# Recognition of a Bradyrhizobium DUF6894 protein by a nanobody

A site that mixes hydrophobic and charged groups poses a double problem: a binder must cover the former without depriving the latter of water or a polar partner. The DUF6894 domain-containing protein from Bradyrhizobium presents such a site. Its strands contribute Phe6, Phe8 and Leu15, its helical surface places Leu39 among Glu32, Lys35, Lys42 and Asp43, and the acids Asp17 and Glu21 lie nearby. All structures and outcomes described here are computed, not measured.

Target sequence: MARFYFDFHDANGILRDDAGEELPSATIARKEALKTVGLAVKDLTYRHAEGRVVIEVRDGDGPVLRVLAVVETTSLKE

Starting nanobody: QVQLQESGGGLVQPGGSLRLSCAASGTTLSYFGVGWYRQAPGKERELVASIILNAYISYAESVEGRFTISRDNVKNTLYLQMNSLKPEDTAMYYCRDDHRDSWGQGTQVTVSS

Folding the sequences together gives this model.
Amino acid sequence: MARFYFDFHDANGILRDDAGEELPSATIARKEALKTVGLAVKDLTYRHAEGRVVIEVRDGDGPVLRVLAVVETTSLKE
Amino acid sequence: QVQLQESGGGLVQPGGSLRLSCAASGTTLSYFGVGWYRQAPGKERELVASIILNAYISYAESVEGRFTISRDNVKNTLYLQMNSLKPEDTAMYYCRDDHRDSWGQGTQVTVSS
């Protein structure tokens, strides 16, 4: 078990996670970050929004990994 | 496993307010994602509001400015404050632990004059 922190980045800036969550390993933290990015993308689609979201995972020793998702639409009709 | 029980629904006039509660038991509500959903008769279930990573809040466009989602980690409870209610807000409202894919039984909100 270790404490992992999940910072959320979007167009509005950075929301730093000062609380964190106890997880068994960095492997599990990676899975949770991927799943959480999916939740953020789902929320964008409900708002009919586009954008870039990033989750940066940290532990007690510093950054561990980043997950990036980008939602863009481009009209192809003239 | 998390068990979720909604309460606070009822009949209210347009312009009124209700506060929904979702009490969680068995374990704590997920840190990663929780939300409120609603389903009106004949329609698909839709997201109303969510909290991701215990702090990132999103609202459906139709409720933004009128509804407020919050959570109380000490009481292990998720809330939805609904103000300026409209007839189109009439639906069964469901609490969900999005991370665990666990649903409550729902609470009916009916807005009618």

Residues are numbered sequentially along each chain, not by an antibody scheme. Each mutant is compared with the parent sequence, meaning the best design up to that point.

## F32R

Upon F32R, the complex is predicted to form far less readily. The binder's Phe32, in CDR1, rests against the target's Phe6, Glu21 and Glu32. Arginine might seem suited to those acids, but the mutant has no reliable modelled pose, so its contacts cannot be interpreted. Phe32 is retained.

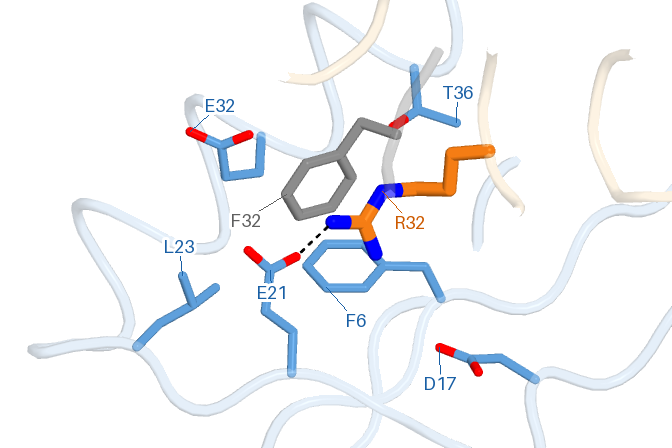
F32R is shown near the target's Phe6, Glu21 and Glu32, with the old side chain gray, the new one orange and target residues blue. The close-ups each come from a single predicted structure, whose polar contacts are dashed; the discussion ignores those that don't recur across predictions.

## G33Y

The G33Y mutant's predicted affinity increases. The binder's Gly33, in CDR1, only grazes the target's Leu39. Tyrosine lies against Leu39 and Asp43 and hydrogen-bonds to Lys42 and Asp43. Elsewhere, the binder's Ile52 shifts from the target's Leu39 to Phe8. A ring with a polar tip plausibly suits this patch because it covers a hydrocarbon surface while engaging the charges beside it. This mutant becomes the parent sequence.

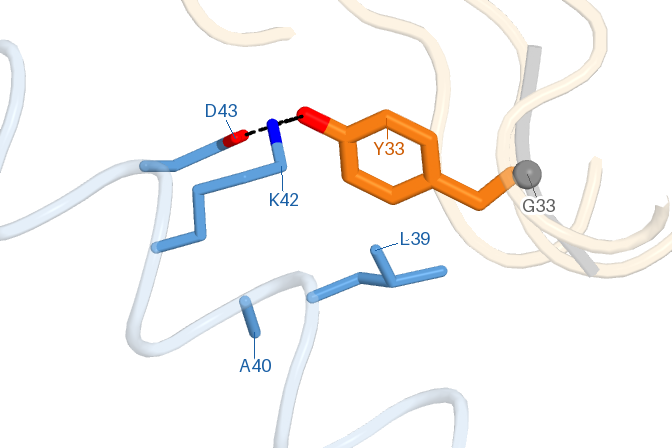
G33Y is shown with the target's Leu39, Ala40, Lys42 and Asp43.

## Y33H

The model indicates that Y33H leaves the interface about as strong as before. Histidine preserves the contacts with the target's Leu39 and Asp43, including the hydrogen bond to Asp43, but loses the bond to Lys42. That bond therefore appears dispensable. With no clear gain, the parent sequence keeps Tyr33.

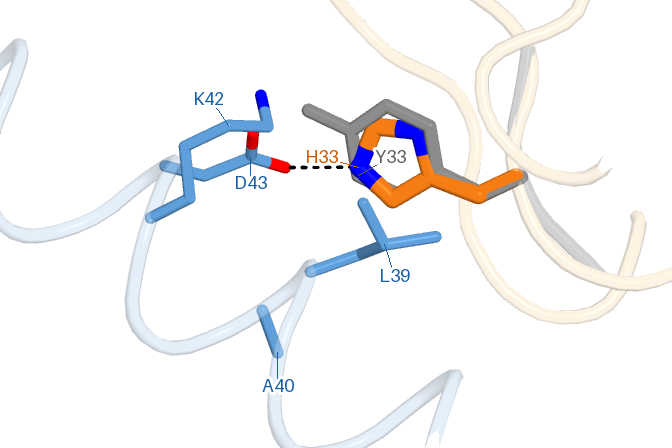
Y33H is shown beside the target's Leu39, Lys42 and Asp43.

## S50N

With S50N, the modelled complex forms less readily. The binder's Ser50, in CDR2, hydrogen-bonds to the target's Asp43, whereas asparagine makes only marginal contact. The binder's Tyr33 also loses its hold on the target's Lys42 and Asp43. The larger amide probably fits poorly in this polar network, and Ser50 stays.

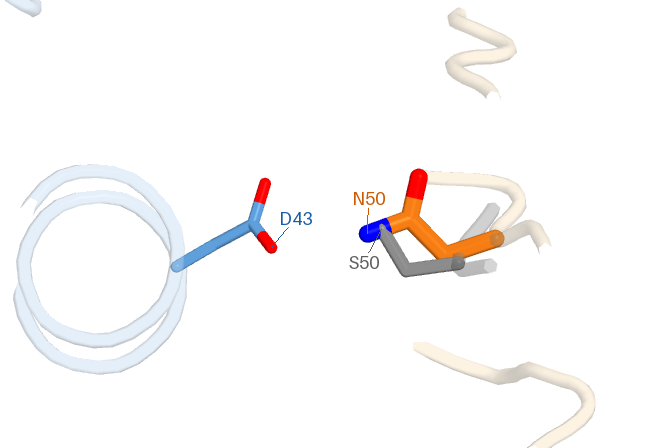
S50N is shown with the target's Asp43.

## F32K

Predicted affinity decreases sharply for the F32K mutant. Lysine still touches the target's Phe6 and Glu32 and adds salt bridges to Glu21 and Glu32, but the binder's adjacent Tyr31 loses contact with the target's Gly20. Taken with F32R, this suggests that ion pairing cannot repay the loss of an aromatic ring beside Phe6, perhaps because charged groups are costly to desolvate. Phe32 remains.

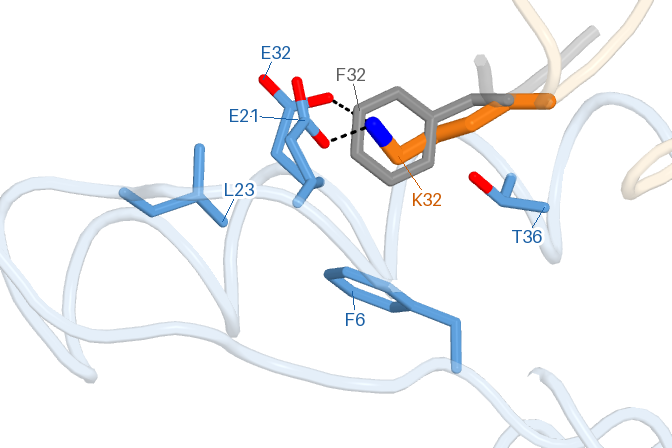
F32K is shown among the target's Phe6, Glu21 and Glu32.

## Y31F

In the model, Y31F leaves the strength of the interface essentially intact. The binder's Tyr31, in CDR1, lies along the target's Asp17, Gly20 and Glu21, hydrogen-bonding to Asp17 and the Gly20 backbone. Phenylalanine gives up these bonds and settles against Phe6 and Glu21. The new aromatic contact may offset the loss in this background. The parent sequence is unchanged.

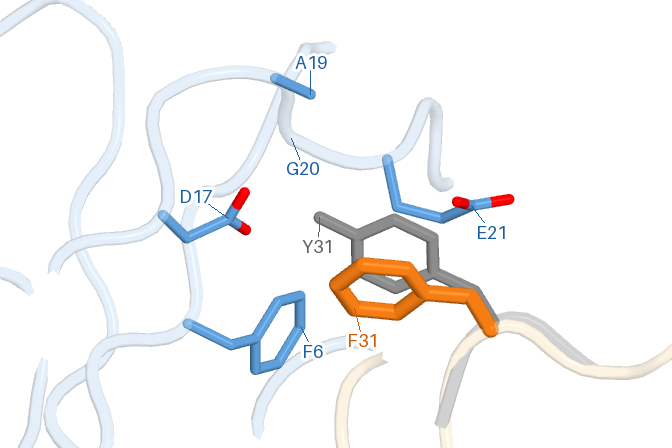
Y31F is shown with the target's Phe6, Asp17, Gly20 and Glu21.

## H99Y

Upon H99Y, the complex is expected to form less readily. The binder's His99, in CDR3, contacts the target's Glu32 and Lys35, hydrogen-bonding to the former and, through backbone, to the latter. Tyrosine reproduces all of this, so local contacts do not explain the decline. The binder's Tyr33 loses its bond to the target's Lys42, but Y33H tolerates that loss. His99 is kept.

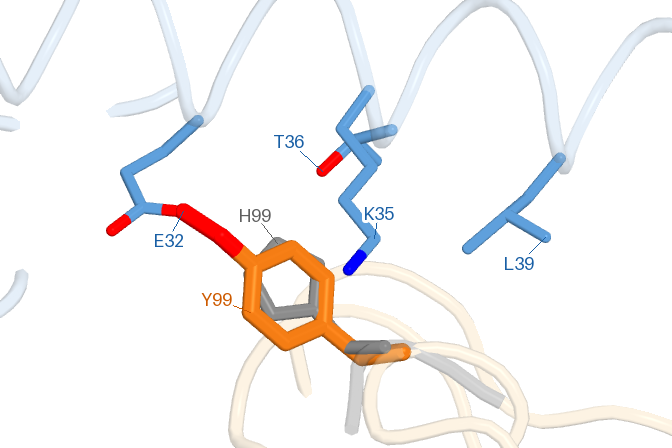
H99Y is shown next to the target's Glu32 and Lys35.

## H99E

The H99E mutant's computed affinity is roughly maintained. Glutamate loses the hydrogen bonds to the target's Glu32 and Lys35 and brings a negative charge near Glu32. The contacts do not account for this tolerance, though the mutations at position 99 together suggest that its hydrogen bonds are not decisive. The parent sequence retains histidine.

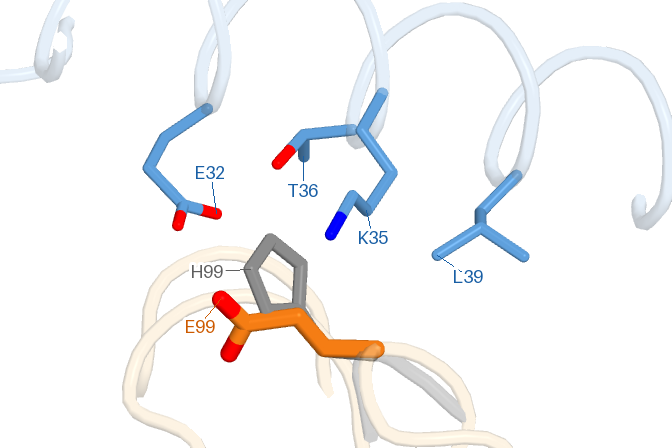
H99E is shown with the target's Glu32, Lys35, Thr36 and Leu39.

## Y31W

The model has Y31W greatly weakening the interface. Tryptophan touches the target's Ala19, Gly20 and Glu21, but lacks tyrosine's hydrogen bonds and does not pick up Phe6 as phenylalanine does. The binder's Ile52 also parts from the target's Phe8. The bulkier ring may disturb how the nanobody sits, and Tyr31 stays.

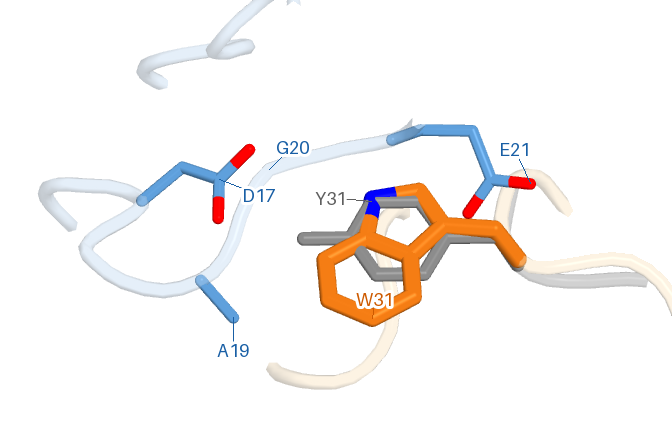
W31 replaces Y31 in this view of Y31W with the target's Asp17, Ala19, Gly20 and Glu21.

## L53I

With L53I, the predicted complex forms far more readily. The binder's Leu53, in CDR2, contacts the target's Phe6, Phe8, Thr36 and Ile55. Isoleucine keeps Phe6 and Thr36 but exchanges the others for Leu15 and Asp17. Nearby, the binder's Tyr56 gains a hydrogen bond to the target's Gly13 backbone, and its Phe32 regains contact with the target's Glu21.

Because the side chains are isomers, the gain most likely comes from shape: branching closer to the backbone may seat CDR2 better against the strands. This mutant becomes the parent sequence.

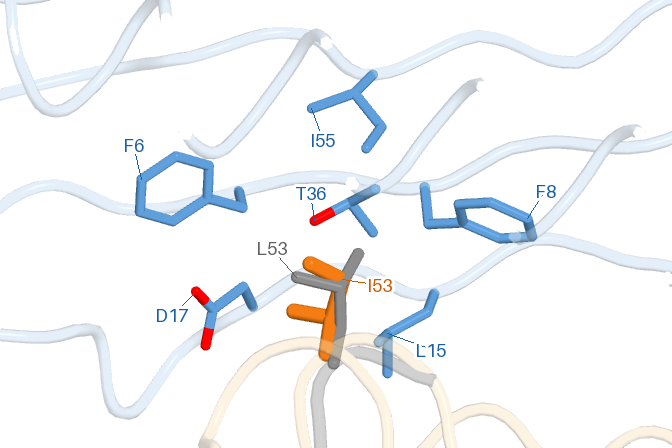
L53I is shown among the target's Phe6, Phe8, Leu15, Asp17, Thr36 and Ile55.

## S58R

Predicted affinity is about the same for the S58R mutant. The binder's Ser58, in CDR2, only brushes the target's Asp43 and Arg47. Arginine forms a salt bridge with Asp10 and a hydrogen bond to Asn12, but also approaches the positive Arg47. Attraction and repulsion may roughly cancel, and Ser58 is retained.

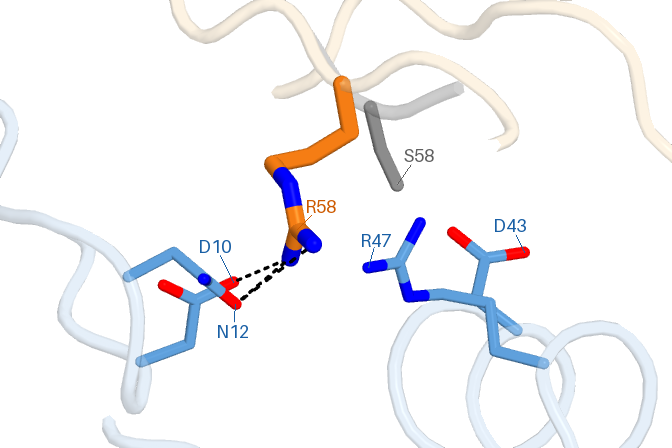
S58R is shown with the target's Asp10, Asn12, Asp43 and Arg47.

## Y33G

According to the model, Y33G weakens the interface severely. Reversion to glycine removes the interactions with the target's Lys42 and Asp43 and leaves Leu39 scarcely contacted. The binder's Ile52 slips from the target's Phe8 back to Leu39, and its Ile53 loses the target's Leu15. The ring thus appears to support CDR2 as well as making its own contacts. Tyr33 remains.

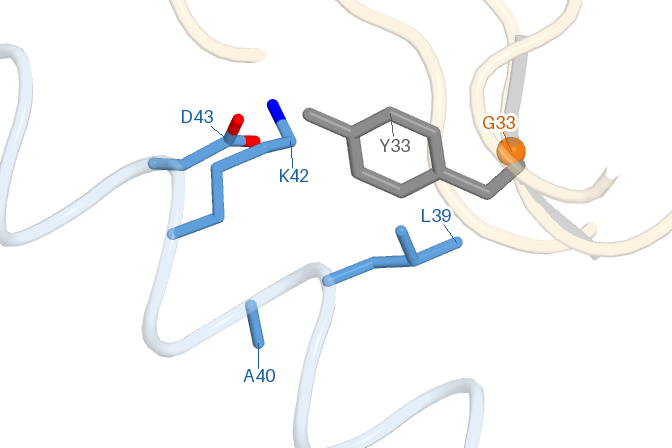
Y33G is shown beside the target's Leu39, Lys42 and Asp43.

## I52L

Upon I52L, the computed complex forms less readily. The binder's Ile52, in CDR2, sits against the target's Phe8 and Ala40. Leucine keeps these and adds Thr36, while the binder's Ala55 and His99 lose the target's Leu15 and Thr36, respectively. The altered branching may unsettle the surrounding fit. Ile52 is kept.

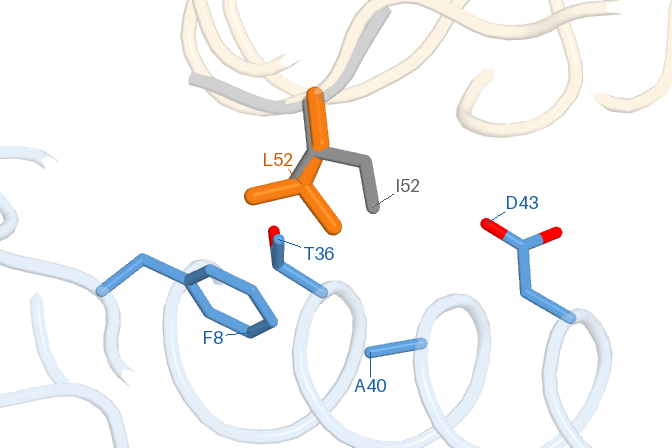
I52L is shown with the target's Phe8, Thr36 and Ala40.

## S50D

The S50D mutant's predicted affinity falls steeply. Aspartate replaces serine's hydrogen bond to the target's Asp43 with a negative charge beside that acid. As with S50N, the binder's Tyr33 loses its bonds to the target's Lys42 and Asp43. Repulsion probably compounds the poor fit of a larger side chain, and Ser50 stays.

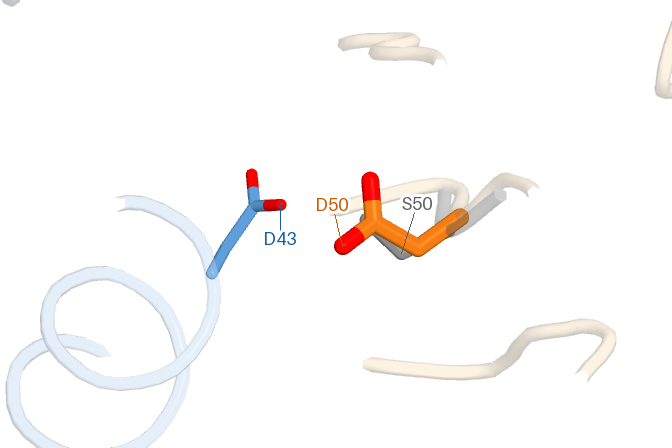
S50D is shown next to the target's Asp43.

## Y31D

The model finds that Y31D greatly weakens the interface. Aspartate forfeits the ring contacts and hydrogen bonds of tyrosine and sets a carboxylate near the target's Glu21. The binder's Ile53 and Tyr56 also lose their contact with the target's Leu15 and bond to Gly13, respectively. Lost surface and repulsion both plausibly contribute. Tyr31 is retained.

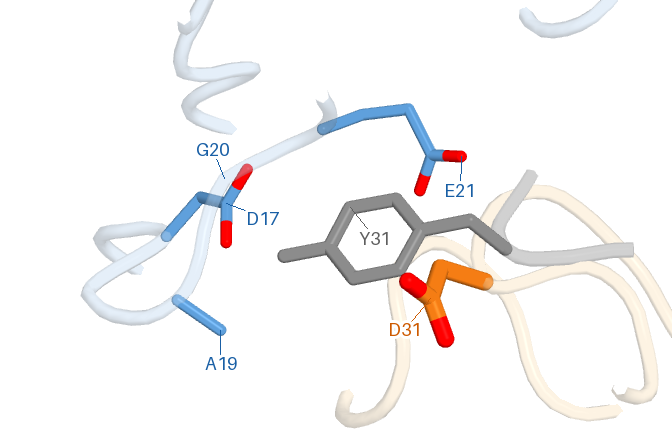
Y31D is shown with the target's Asp17, Gly20 and Glu21.

## Y31F alongside Ile53

When Y31F is made in the present parent sequence, the complex is predicted to form far less readily. Phenylalanine again gives up the hydrogen bonds and moves against the target's Phe6. This time, the binder's Ile53 shifts from the target's Leu15 to Ile55, and its Tyr56 loses the target's Gly13. The arrangement gained with L53I seems to depend on the tyrosine hydroxyl, which would explain why the same mutation is tolerated alongside Leu53. Tyr31 stays.

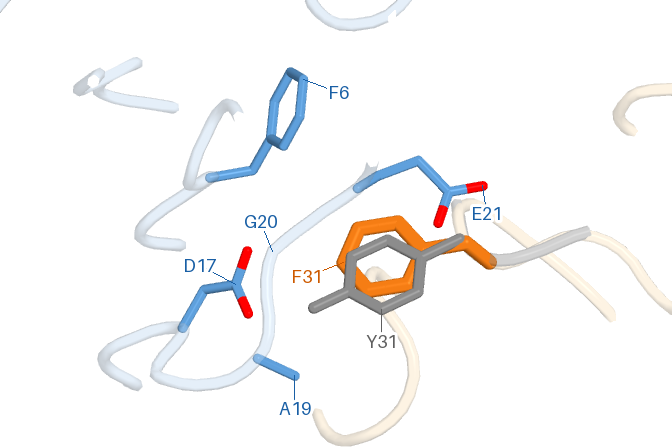
Y31F is shown near the target's Phe6, Asp17, Gly20 and Glu21.

## The resulting design

The best design carries G33Y and L53I. It is predicted to bind far better than the starting nanobody, and its interface is modelled with confidence.

Final sequence: QVQLQESGGGLVQPGGSLRLSCAASGTTLSYFYVGWYRQAPGKERELVASIIINAYISYAESVEGRFTISRDNVKNTLYLQMNSLKPEDTAMYYCRDDHRDSWGQGTQVTVSS

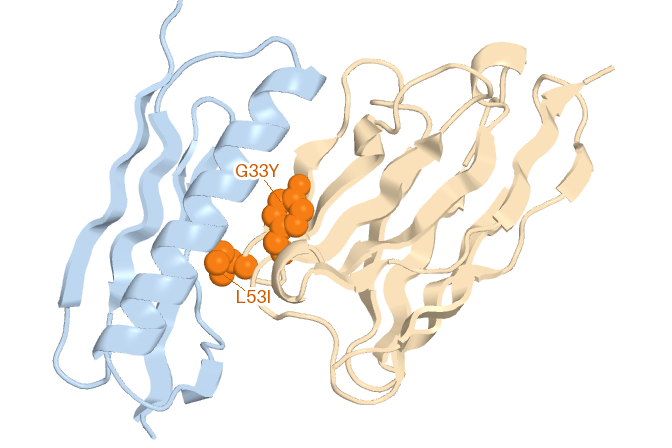
The whole final complex is shown with the target pale blue, the binder pale orange and the side chains that differ from the start as orange spheres.

## What this target asks of a binder

The predictions favor an interface carried by binder positions 31 to 33 in CDR1 and 50, 52 and 53 in CDR2. Toward the target's Phe6, Phe8 and Leu15, they favor hydrophobic side chains of particular shape: phenylalanine at 32 and isoleucine, rather than leucine, at 52 and 53. Where hydrocarbon meets charge, they favor rings that can hydrogen-bond. Position 31 is best served by tyrosine facing the target's Asp17, especially alongside Ile53, and position 33 by tyrosine or histidine spanning the target's Leu39 and Asp43. Position 50 is best kept a small, neutral serine.

The predictions disfavor positive charge at 32, aspartate at 31 or 50, glycine at 33, and the extra bulk of tryptophan at 31, asparagine at 50 or tyrosine at 99. Arginine at 58 and glutamate at 99 are tolerated without benefit. On this surface, shape and well-placed neutral hydrogen-bonding groups appear to count for more than added salt bridges.